Side-chain swaps in a nanobody against an archaeal protein

The target was a cyclic nucleotide-binding domain-containing protein from Nitrososphaerota.

Target sequence: MGEIGEVMHLARSGRLIVKLSSEARPGEILVDASGKRVGKIAELIGPVKAPYASVIPMTDRTAKLVGAKVFSAGMAKPARRQRR

Starting nanobody, numbered sequentially along the chain: QVQLQESGGGSVQAGGSLRLSCVASGSNLDIKFFDWYRQAPGKQRELVAGIDYDGETLYGDFVKGRFTISRDNAKNTVYLQMDSLKPEDTAVYYCAAVIRDARGIFEQYWGHGTQVTVSS

Co-folded model of the target and the binder:
């Protein structure tokens, strides 16, 4: 719900590498502190006790994101229970 | 309670156009961004377009300039203008929004979807 981690670097693949400070799942949408879109978690990597996320960017401003705190803002798919 | 409602879907011949709308209902909404997603039967959902509160946009690669997202902040509404439609665009289109609540928590909301069918 709150802060999920910090952007460590931009990989050669174009992925943002985020050091996680909270549990996270593939498909989560990440934003910065102002609510600007950062990206979507593609996969979790690294040791179980110190995981990182590989994040597909959803913004062109990726270089400026290194060092930024990121926050969870939901999932990239509709909930099955959304009936209204 | 925030609700999103899509409209404007329907059937059109290839080469035609449709305009989708999605309105977010609620009081004092701090909508950080809207997205349009689509999902065809048997396919994974994919991002079509997104637009942030300051007007920054992004598009899925398959769009190739054919669709235009826009928003009217006064009406809490996002639009998707869909031109040069192809049968491959046939899908249910979903509106989603990320909204910052009074506590500062970001929350995602989804609409029910609207069907777009493009016949050759």
């Amino acid at each position: 719900m709150g802060e999920i981690g910090e952007v460590m670097h931009l990989a050669r693949s174009g992925r943002l590498i985020v050091k996680l400070s909270s549990e996270a799942r593939p498909g989560e949408i990440l934003v910065d502190a102002s609510g600007k879109r950062v990206g979507k978690i593609a996969e979790l990597i690294g040791p179980v006790k110190a995981p990182y996320a590989s994040v597909i960017p959803m913004t062109d401003r990726t270089a400026k994101l290194v060092g930024a705190k990121v926050f969870s803002a939901g999932m990239a798919k509709p909930a099955r229970r959304q009936r209204r | 309670q925030v609700q999103l409602q899509e409209s404007g879907g329907g059937s059109v011949q290839a080469g035609g156009s449709l305009r989708l709308s999605c309105v977010a209902s609620g009081s004092n909404l701090d909508i950080k961004f809207f997205d349009w997603y689509r999902q065809a039967p048997g396919k994974q959902r994919e991002l079509v377009a997104g637009i942030d509160y300051d007007g920054e946009t992004l598009y899925g690669d398959f769009v190739k300039g054919r669709f235009t997202i826009s928003r009217d902040n006064a009406k809490n509404t996002v639009y998707l203008q869909m031109d040069s439609l192809k049968p491959e665009d046939t899908a249910v289109y979903y509106c989603a929004a990320v909204i910052r609540d009074a506590r500062g928590i970001f929350e995602q909301y989804w609409g029910h979807g609207t069907q777009v069918t493009v016949s050759s």

All structures and binding outcomes here came from computed predictions of the interface, and none was measured.

Round 1 made four swaps in the starting design, the first baseline: K32R, F33L and D35S in CDR1, and R100N in CDR3. K32 had hydrogen-bonded to the backbone of target S34 and lain against G35, while F33 rested on target V31 and R37. D35 formed a salt bridge with target R37, and R100 grazed target A33. Computed binding went down sharply. The variant could not be placed reliably on the target, and no single swap could be blamed.

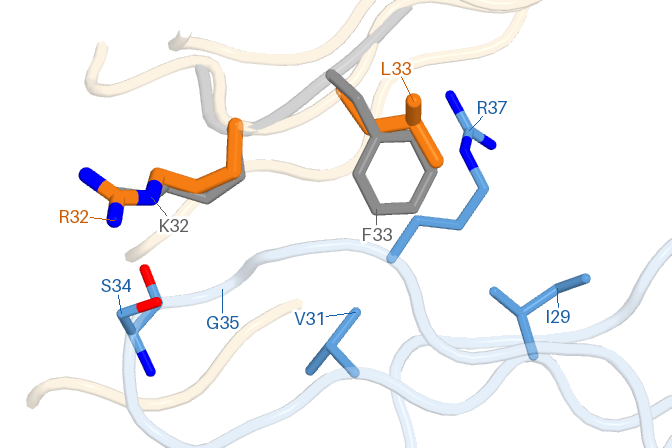
F33L and K32R overlaid on the baseline pose near target V31, S34, G35 and R37, with old side chains gray, new ones orange and target residues blue. Here and below, any dashes link polar atoms that lie close in one sampled model; some don't hold up in repeat predictions, and the text doesn't count them.

Round 2 combined I51V in CDR2 with E107Q in CDR3. I51 had only brushed target R37, and E107 had no lasting contact. The pair was predicted to improve binding and entered the baseline. The contacts at both positions stayed the same, leaving the gain unexplained.

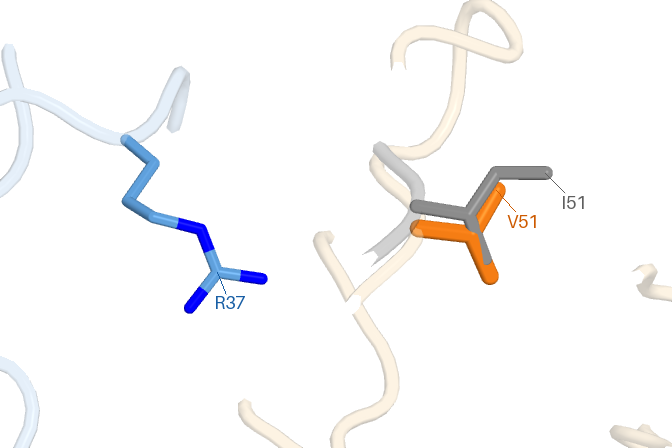
I51V beside target R37.

Round 3 tried F33K alone, replacing the ring that lay on target V31 and R37. This was expected to reduce affinity greatly, and no dependable pose emerged. Lysine would bring a positive charge close to target R37, so repulsion probably added to the loss of hydrophobic packing.

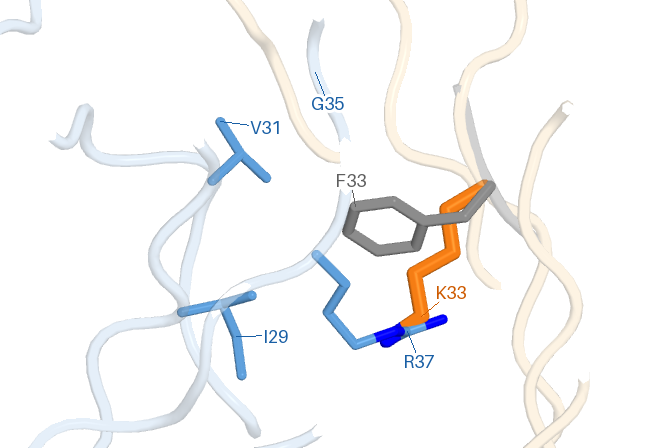
F33K overlaid on the baseline pose near target I29, V31 and R37.

Round 4 made L58F in CDR2, where the leucine had leaned on target R37. Computed binding hardly moved, and the baseline stood. The ring settled on target M58, as did binder L47. Binder E56 gained links to target T59 and R61, while binder I105 left target M1. The gains and losses may have cancelled.

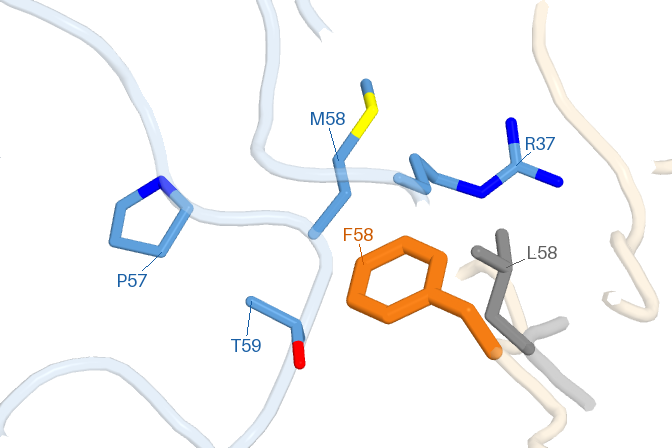
L58F near target R37, M58 and T59.

Round 5 paired F33D with D52N. F33 had covered target V31 and R37, and D52 in CDR2 had formed salt bridges with target K36 and R37. The variant was far inferior by the score and had no trustworthy pose. Either setting a carboxylate beside a valine or neutralizing the partner of basic residues could have been costly.

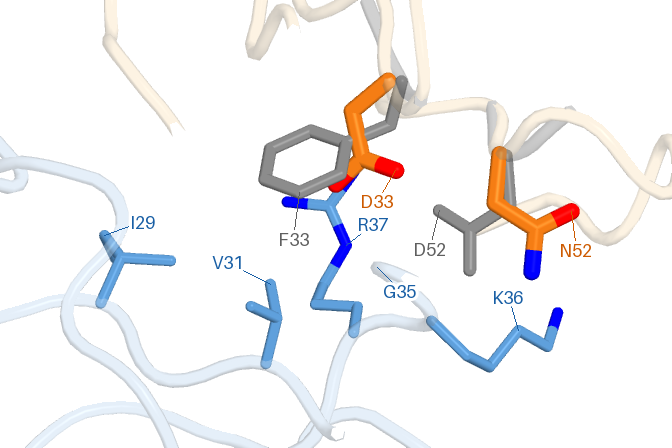
F33D and D52N overlaid on the baseline pose near target V31, K36 and R37.

Round 6 introduced F34L in CDR1 and V98I in CDR3. F34 had just reached target R37, and V98 sat against target A73. Together they were predicted to impair binding severely. I98 still met target A73 and L34 had no stable contact, but binder K32, Y37 and D52 lost their links to target S34, A76 and R37, respectively. Such scattered losses suggested that the binding loops had been subtly reshaped.

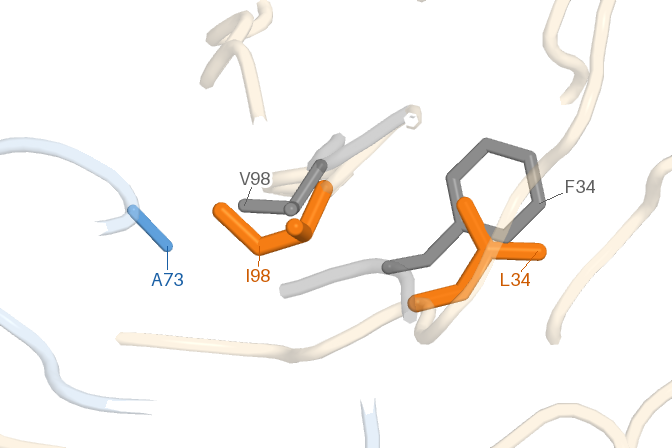
V98I and F34L, with target A73.

Round 7 tested F33S, removing the ring from target V31 and R37. Computed binding went down. Serine only skimmed target R37, and binder Y37 and Q108 let go of the target stretch from G74 to A76. New contacts from binder Y53 and E56 apparently did not compensate. A small neutral residue still did less harm than lysine, consistent with charge having mattered in round 3.

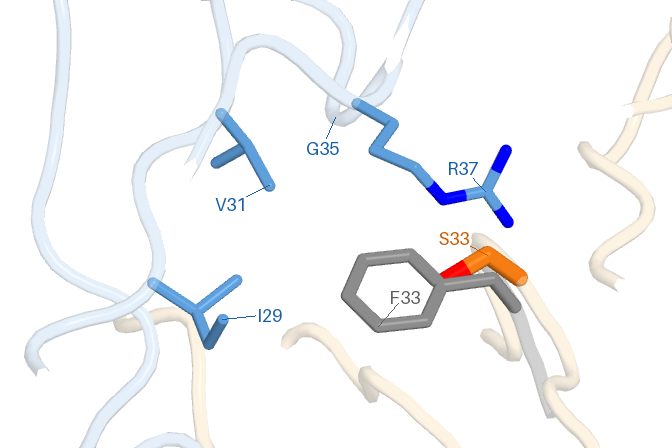
F33S near target I29, V31 and R37.

In round 8 the swap was K32F, at the lysine that touched target G35 and hydrogen-bonded to the backbone of S34. It was expected to reduce affinity substantially. The ring lay on both target residues, and binder F33 and E56 even gained contacts. The hydrogen bond was gone, though that alone hardly explained so large a drop. This exposed loop may suit a long, flexible polar side chain better.

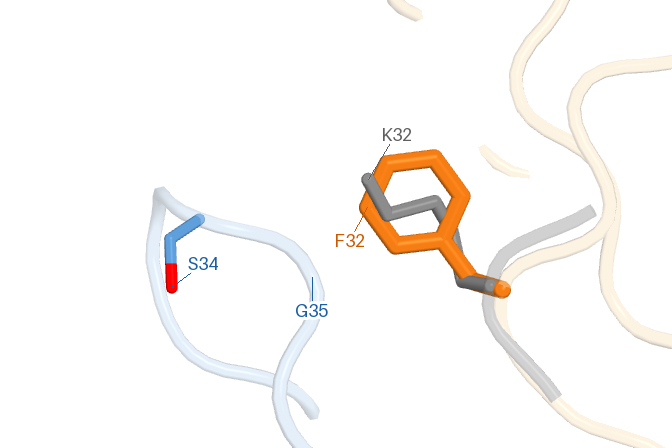
K32F beside target S34 and G35.

Round 9 combined Y53K in CDR2 with F106N in CDR3. Y53 had hydrogen-bonded to target S34 and lain along K36, while F106 nestled among target V31, G35, F71 and A73. By the score, the variant was markedly inferior. K53 made no persistent contact, N106 kept only target A73, and binder D52 lost its salt bridge to target R37. An amide covers a hydrophobic patch poorly, and a lysine could repel target K36, so both swaps were plausible causes.

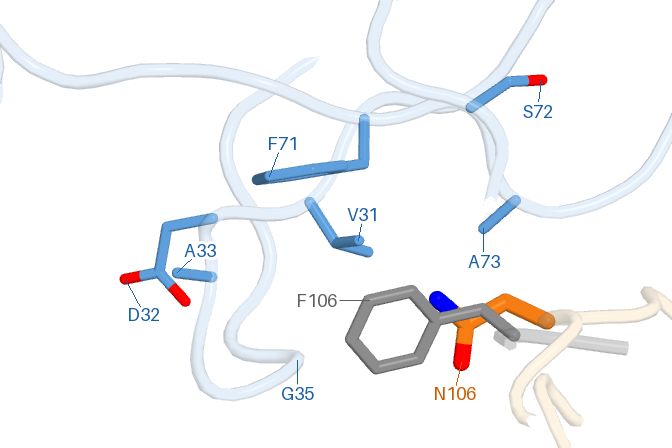
F106N near target V31, G35, F71 and A73.

Round 10 tried Y53D, again replacing the tyrosine on target S34 and K36. Predicted affinity was essentially unchanged, and the swap was not kept. Aspartate made only glancing contact with target K36, and binder D52 and D54 each lost a contact. The ring thus seemed dispensable, perhaps because an acid near a lysine offered some compensation.

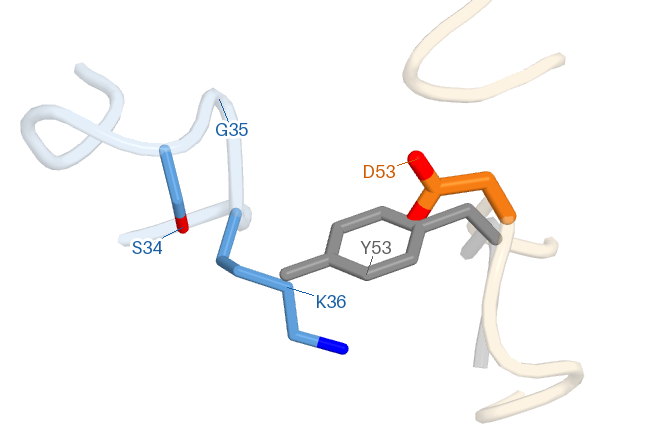
Y53D near target S34, G35 and K36.

Round 11 made D35G and L58I. Both old residues had met target R37, D35 through a salt bridge and L58 through packing. Computed binding fell steeply, and the pose became uncertain. As in round 1, removal of D35 accompanied the loss of a reliable pose, which hinted that its salt bridge mattered, although neither round isolated it.

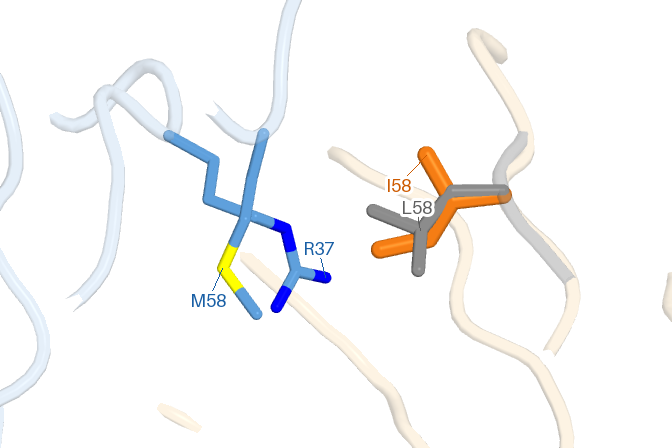
L58I overlaid on the baseline pose near target R37 and M58.

Round 12 brought together F33S, L58F and the CDR3 swaps G104L and Q108I. F33 had rested on target V31 and R37, L58 on target R37, and G104 on nothing consistently. Q108 had touched target G74 and hydrogen-bonded to the backbone of M75. The set was expected to enhance affinity, and all four swaps joined the baseline.

S33 only grazed target R37, and L104 had no regular partner. F58, however, spread over target M58, T59 and D60, while binder L47 reached target M58 and binder E56 formed a salt bridge with target R61. I108 lay against target A73 and G74 and made a main-chain hydrogen bond with A73. Isoleucine favors an extended backbone, which may have helped it pair with this strand. These gains apparently outweighed the loss of binder K32's hydrogen bond and binder Y37's packing. No one swap could take the credit, and F33S, unfavorable alone, may simply have been carried along.

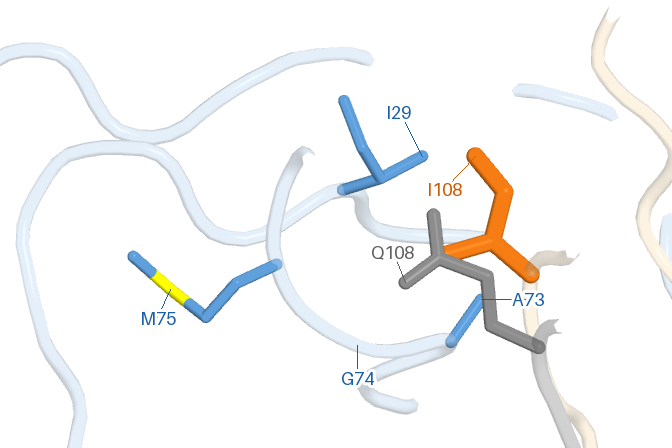
Q108I beside target A73, G74 and M75.

Round 13 tried K32N with I108E. K32 now only leaned on target G35, while I108 held target A73 and G74. The pair was predicted to impair binding heavily. The nanobody shifted, and although N32 hydrogen-bonded to the backbone of target G35, E108 was left with faint contacts and no main-chain bond. Binder V98 also left target A73. A charge beside that nonpolar strand was a likely cause, but K32N could have contributed.

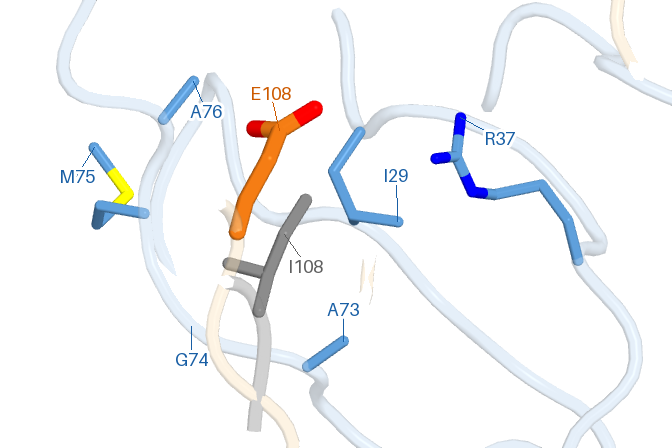
I108E near target I29, R37, A73 and G74.

Round 14 made the reversal F58L, removing the ring from target M58, T59 and D60. Computed binding went down a long way. Leucine kept target M58 and T59 but did not reach D60, and binder D54 stopped packing against target K36. The same two residues had been interchangeable in round 4, so the value of the broader ring seemed to depend on the other round 12 swaps.

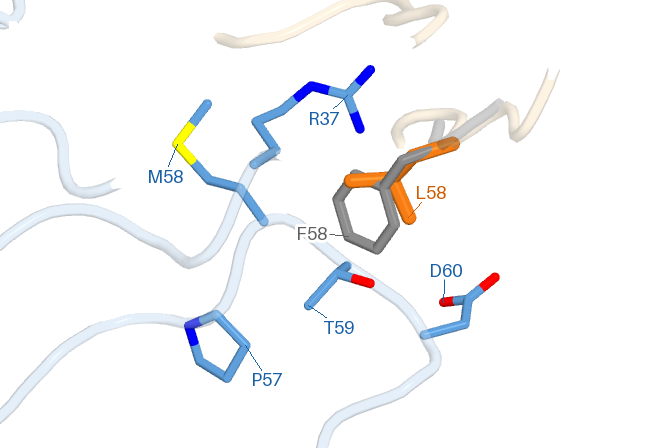
F58L near target M58, T59 and D60.

Round 15 combined E56R in CDR2 with F106V. E56 had formed salt bridges with target K36 and R61 and a hydrogen bond with T59. F106 had touched target V31, S34, G35, F71 and A73. The result was much inferior by the score, with no credible pose. Arginine would face like charges and valine would leave much of the patch uncovered, and either might have sufficed.

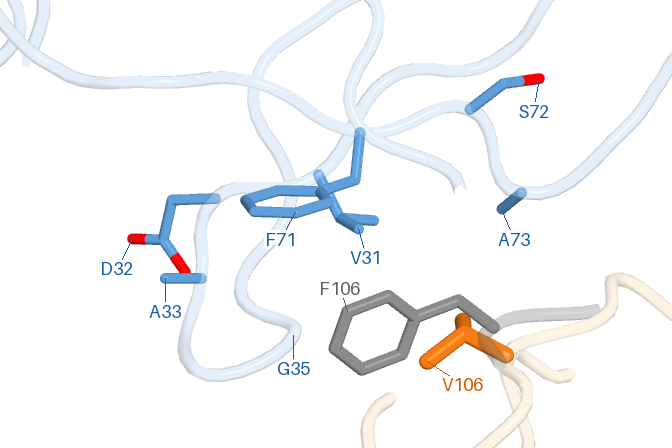
F106V overlaid on the baseline pose near target V31, G35, F71 and A73.

Round 16 tested F58I, at the ring covering target M58, T59 and D60. This was expected to reduce affinity. Isoleucine touched target R37, M58 and T59 but, like leucine, missed D60. Hydrophobicity alone therefore seemed insufficient here, and the reach of a flat ring probably counted.

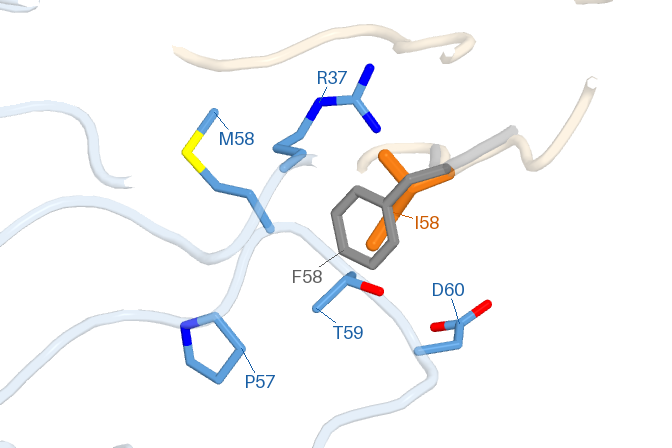
F58I near target R37, M58, T59 and D60.

Round 17 made D101L in CDR3, where the aspartate had no sustained target contact. Computed binding went up, and the swap was carried forward. L101 had no such contact either, but binder L104 now settled on target A33 and F71. The effect was probably indirect, through a change in the shape of the loop.

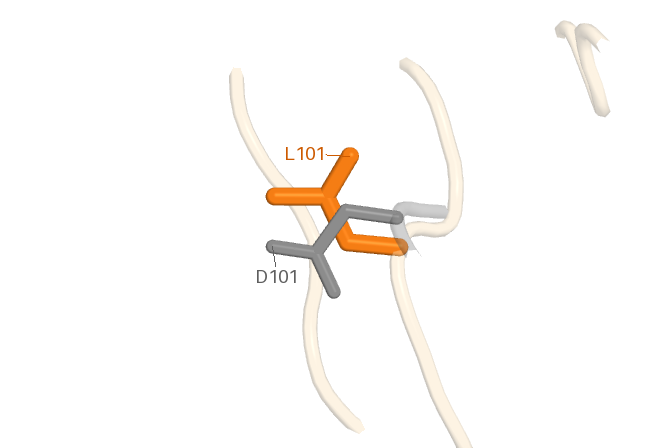
D101L, with no target residue close enough to be drawn.

Round 18 tried L104K, replacing the leucine on target A33 and F71. The variant was about level by the score, so leucine stayed. Lysine lost target A33 but still lay against F71, presumably using the hydrocarbon part of its side chain. This tolerance cast doubt on whether the A33 contact explained the previous gain.

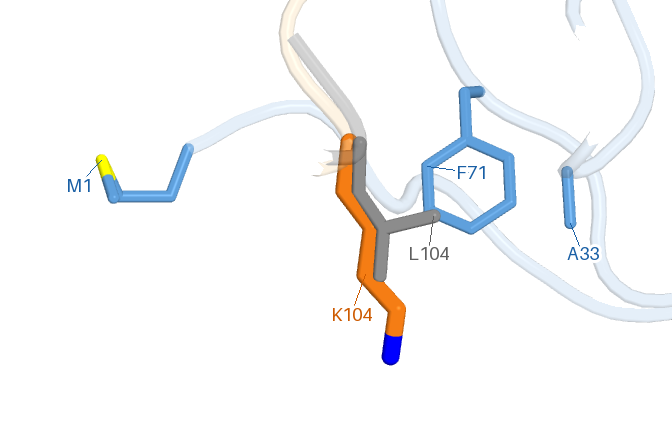
L104K near target M1, A33 and F71.

Round 19 paired E56W with F106I. E56 had engaged target K36, T59 and R61, and F106 had covered the patch around target V31, F71 and A73. A large loss of binding was predicted. W56 packed against target R61 without the salt bridges, and I106 kept only target V31. Binder R45 and R100 gained hydrogen bonds, but R45 also came near the like charge of target K77. Greasy side chains apparently could not replace both the charge pairing and the ring's fit.

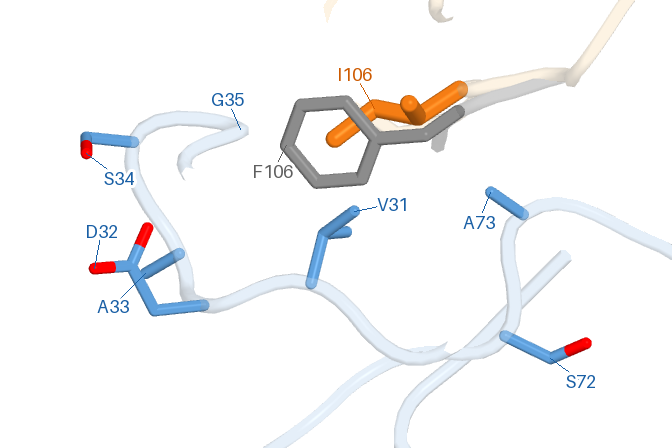
E56W's companion swap F106I near target V31, G35 and A73.

The best design was the baseline from round 17, carrying F33S, I51V, L58F, D101L, G104L, E107Q and Q108I. It was far superior to the start by the score, and its interface was modelled with confidence.

Final nanobody: QVQLQESGGGSVQAGGSLRLSCVASGSNLDIKSFDWYRQAPGKQRELVAGVDYDGETFYGDFVKGRFTISRDNAKNTVYLQMDSLKPEDTAVYYCAAVIRLARLIFQIYWGHGTQVTVSS

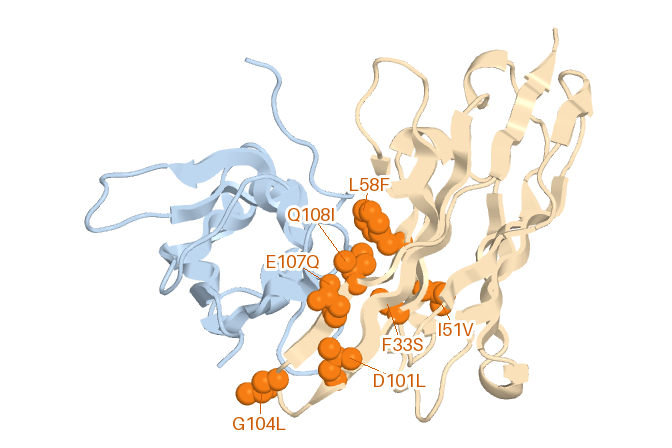
The final complex, with the target pale blue, the nanobody pale orange and side chains that differ from the start as orange spheres.

The predictions favored a binder that met the target's basic K36, R37 and R61 with acids, supplied by binder D35, D52, D54 and E56. They also favored phenylalanine at binder 58, over target M58 to D60, and at binder 106, among target V31, F71 and A73. Binder V98 and I108 offered branched nonpolar side chains to target A73, with I108 adding a backbone hydrogen bond, while framework R45, L47 and W110 packed against target M58, A76 and K77. Of these positions only 58 was tested alone, so support for the rest came from combined swaps or contacts.

Binder 53 tolerated aspartate and binder 104 lysine, and leucine was preferred to aspartate at binder 101 despite its lack of steady contact. The predictions argued against lysine at binder 33, phenylalanine at 32 and, in the later designs, smaller aliphatic residues at 58. More tentatively, they disfavored removing the acids at binder 35, 52 or 56, shrinking the ring at 106, or placing a charge at 108.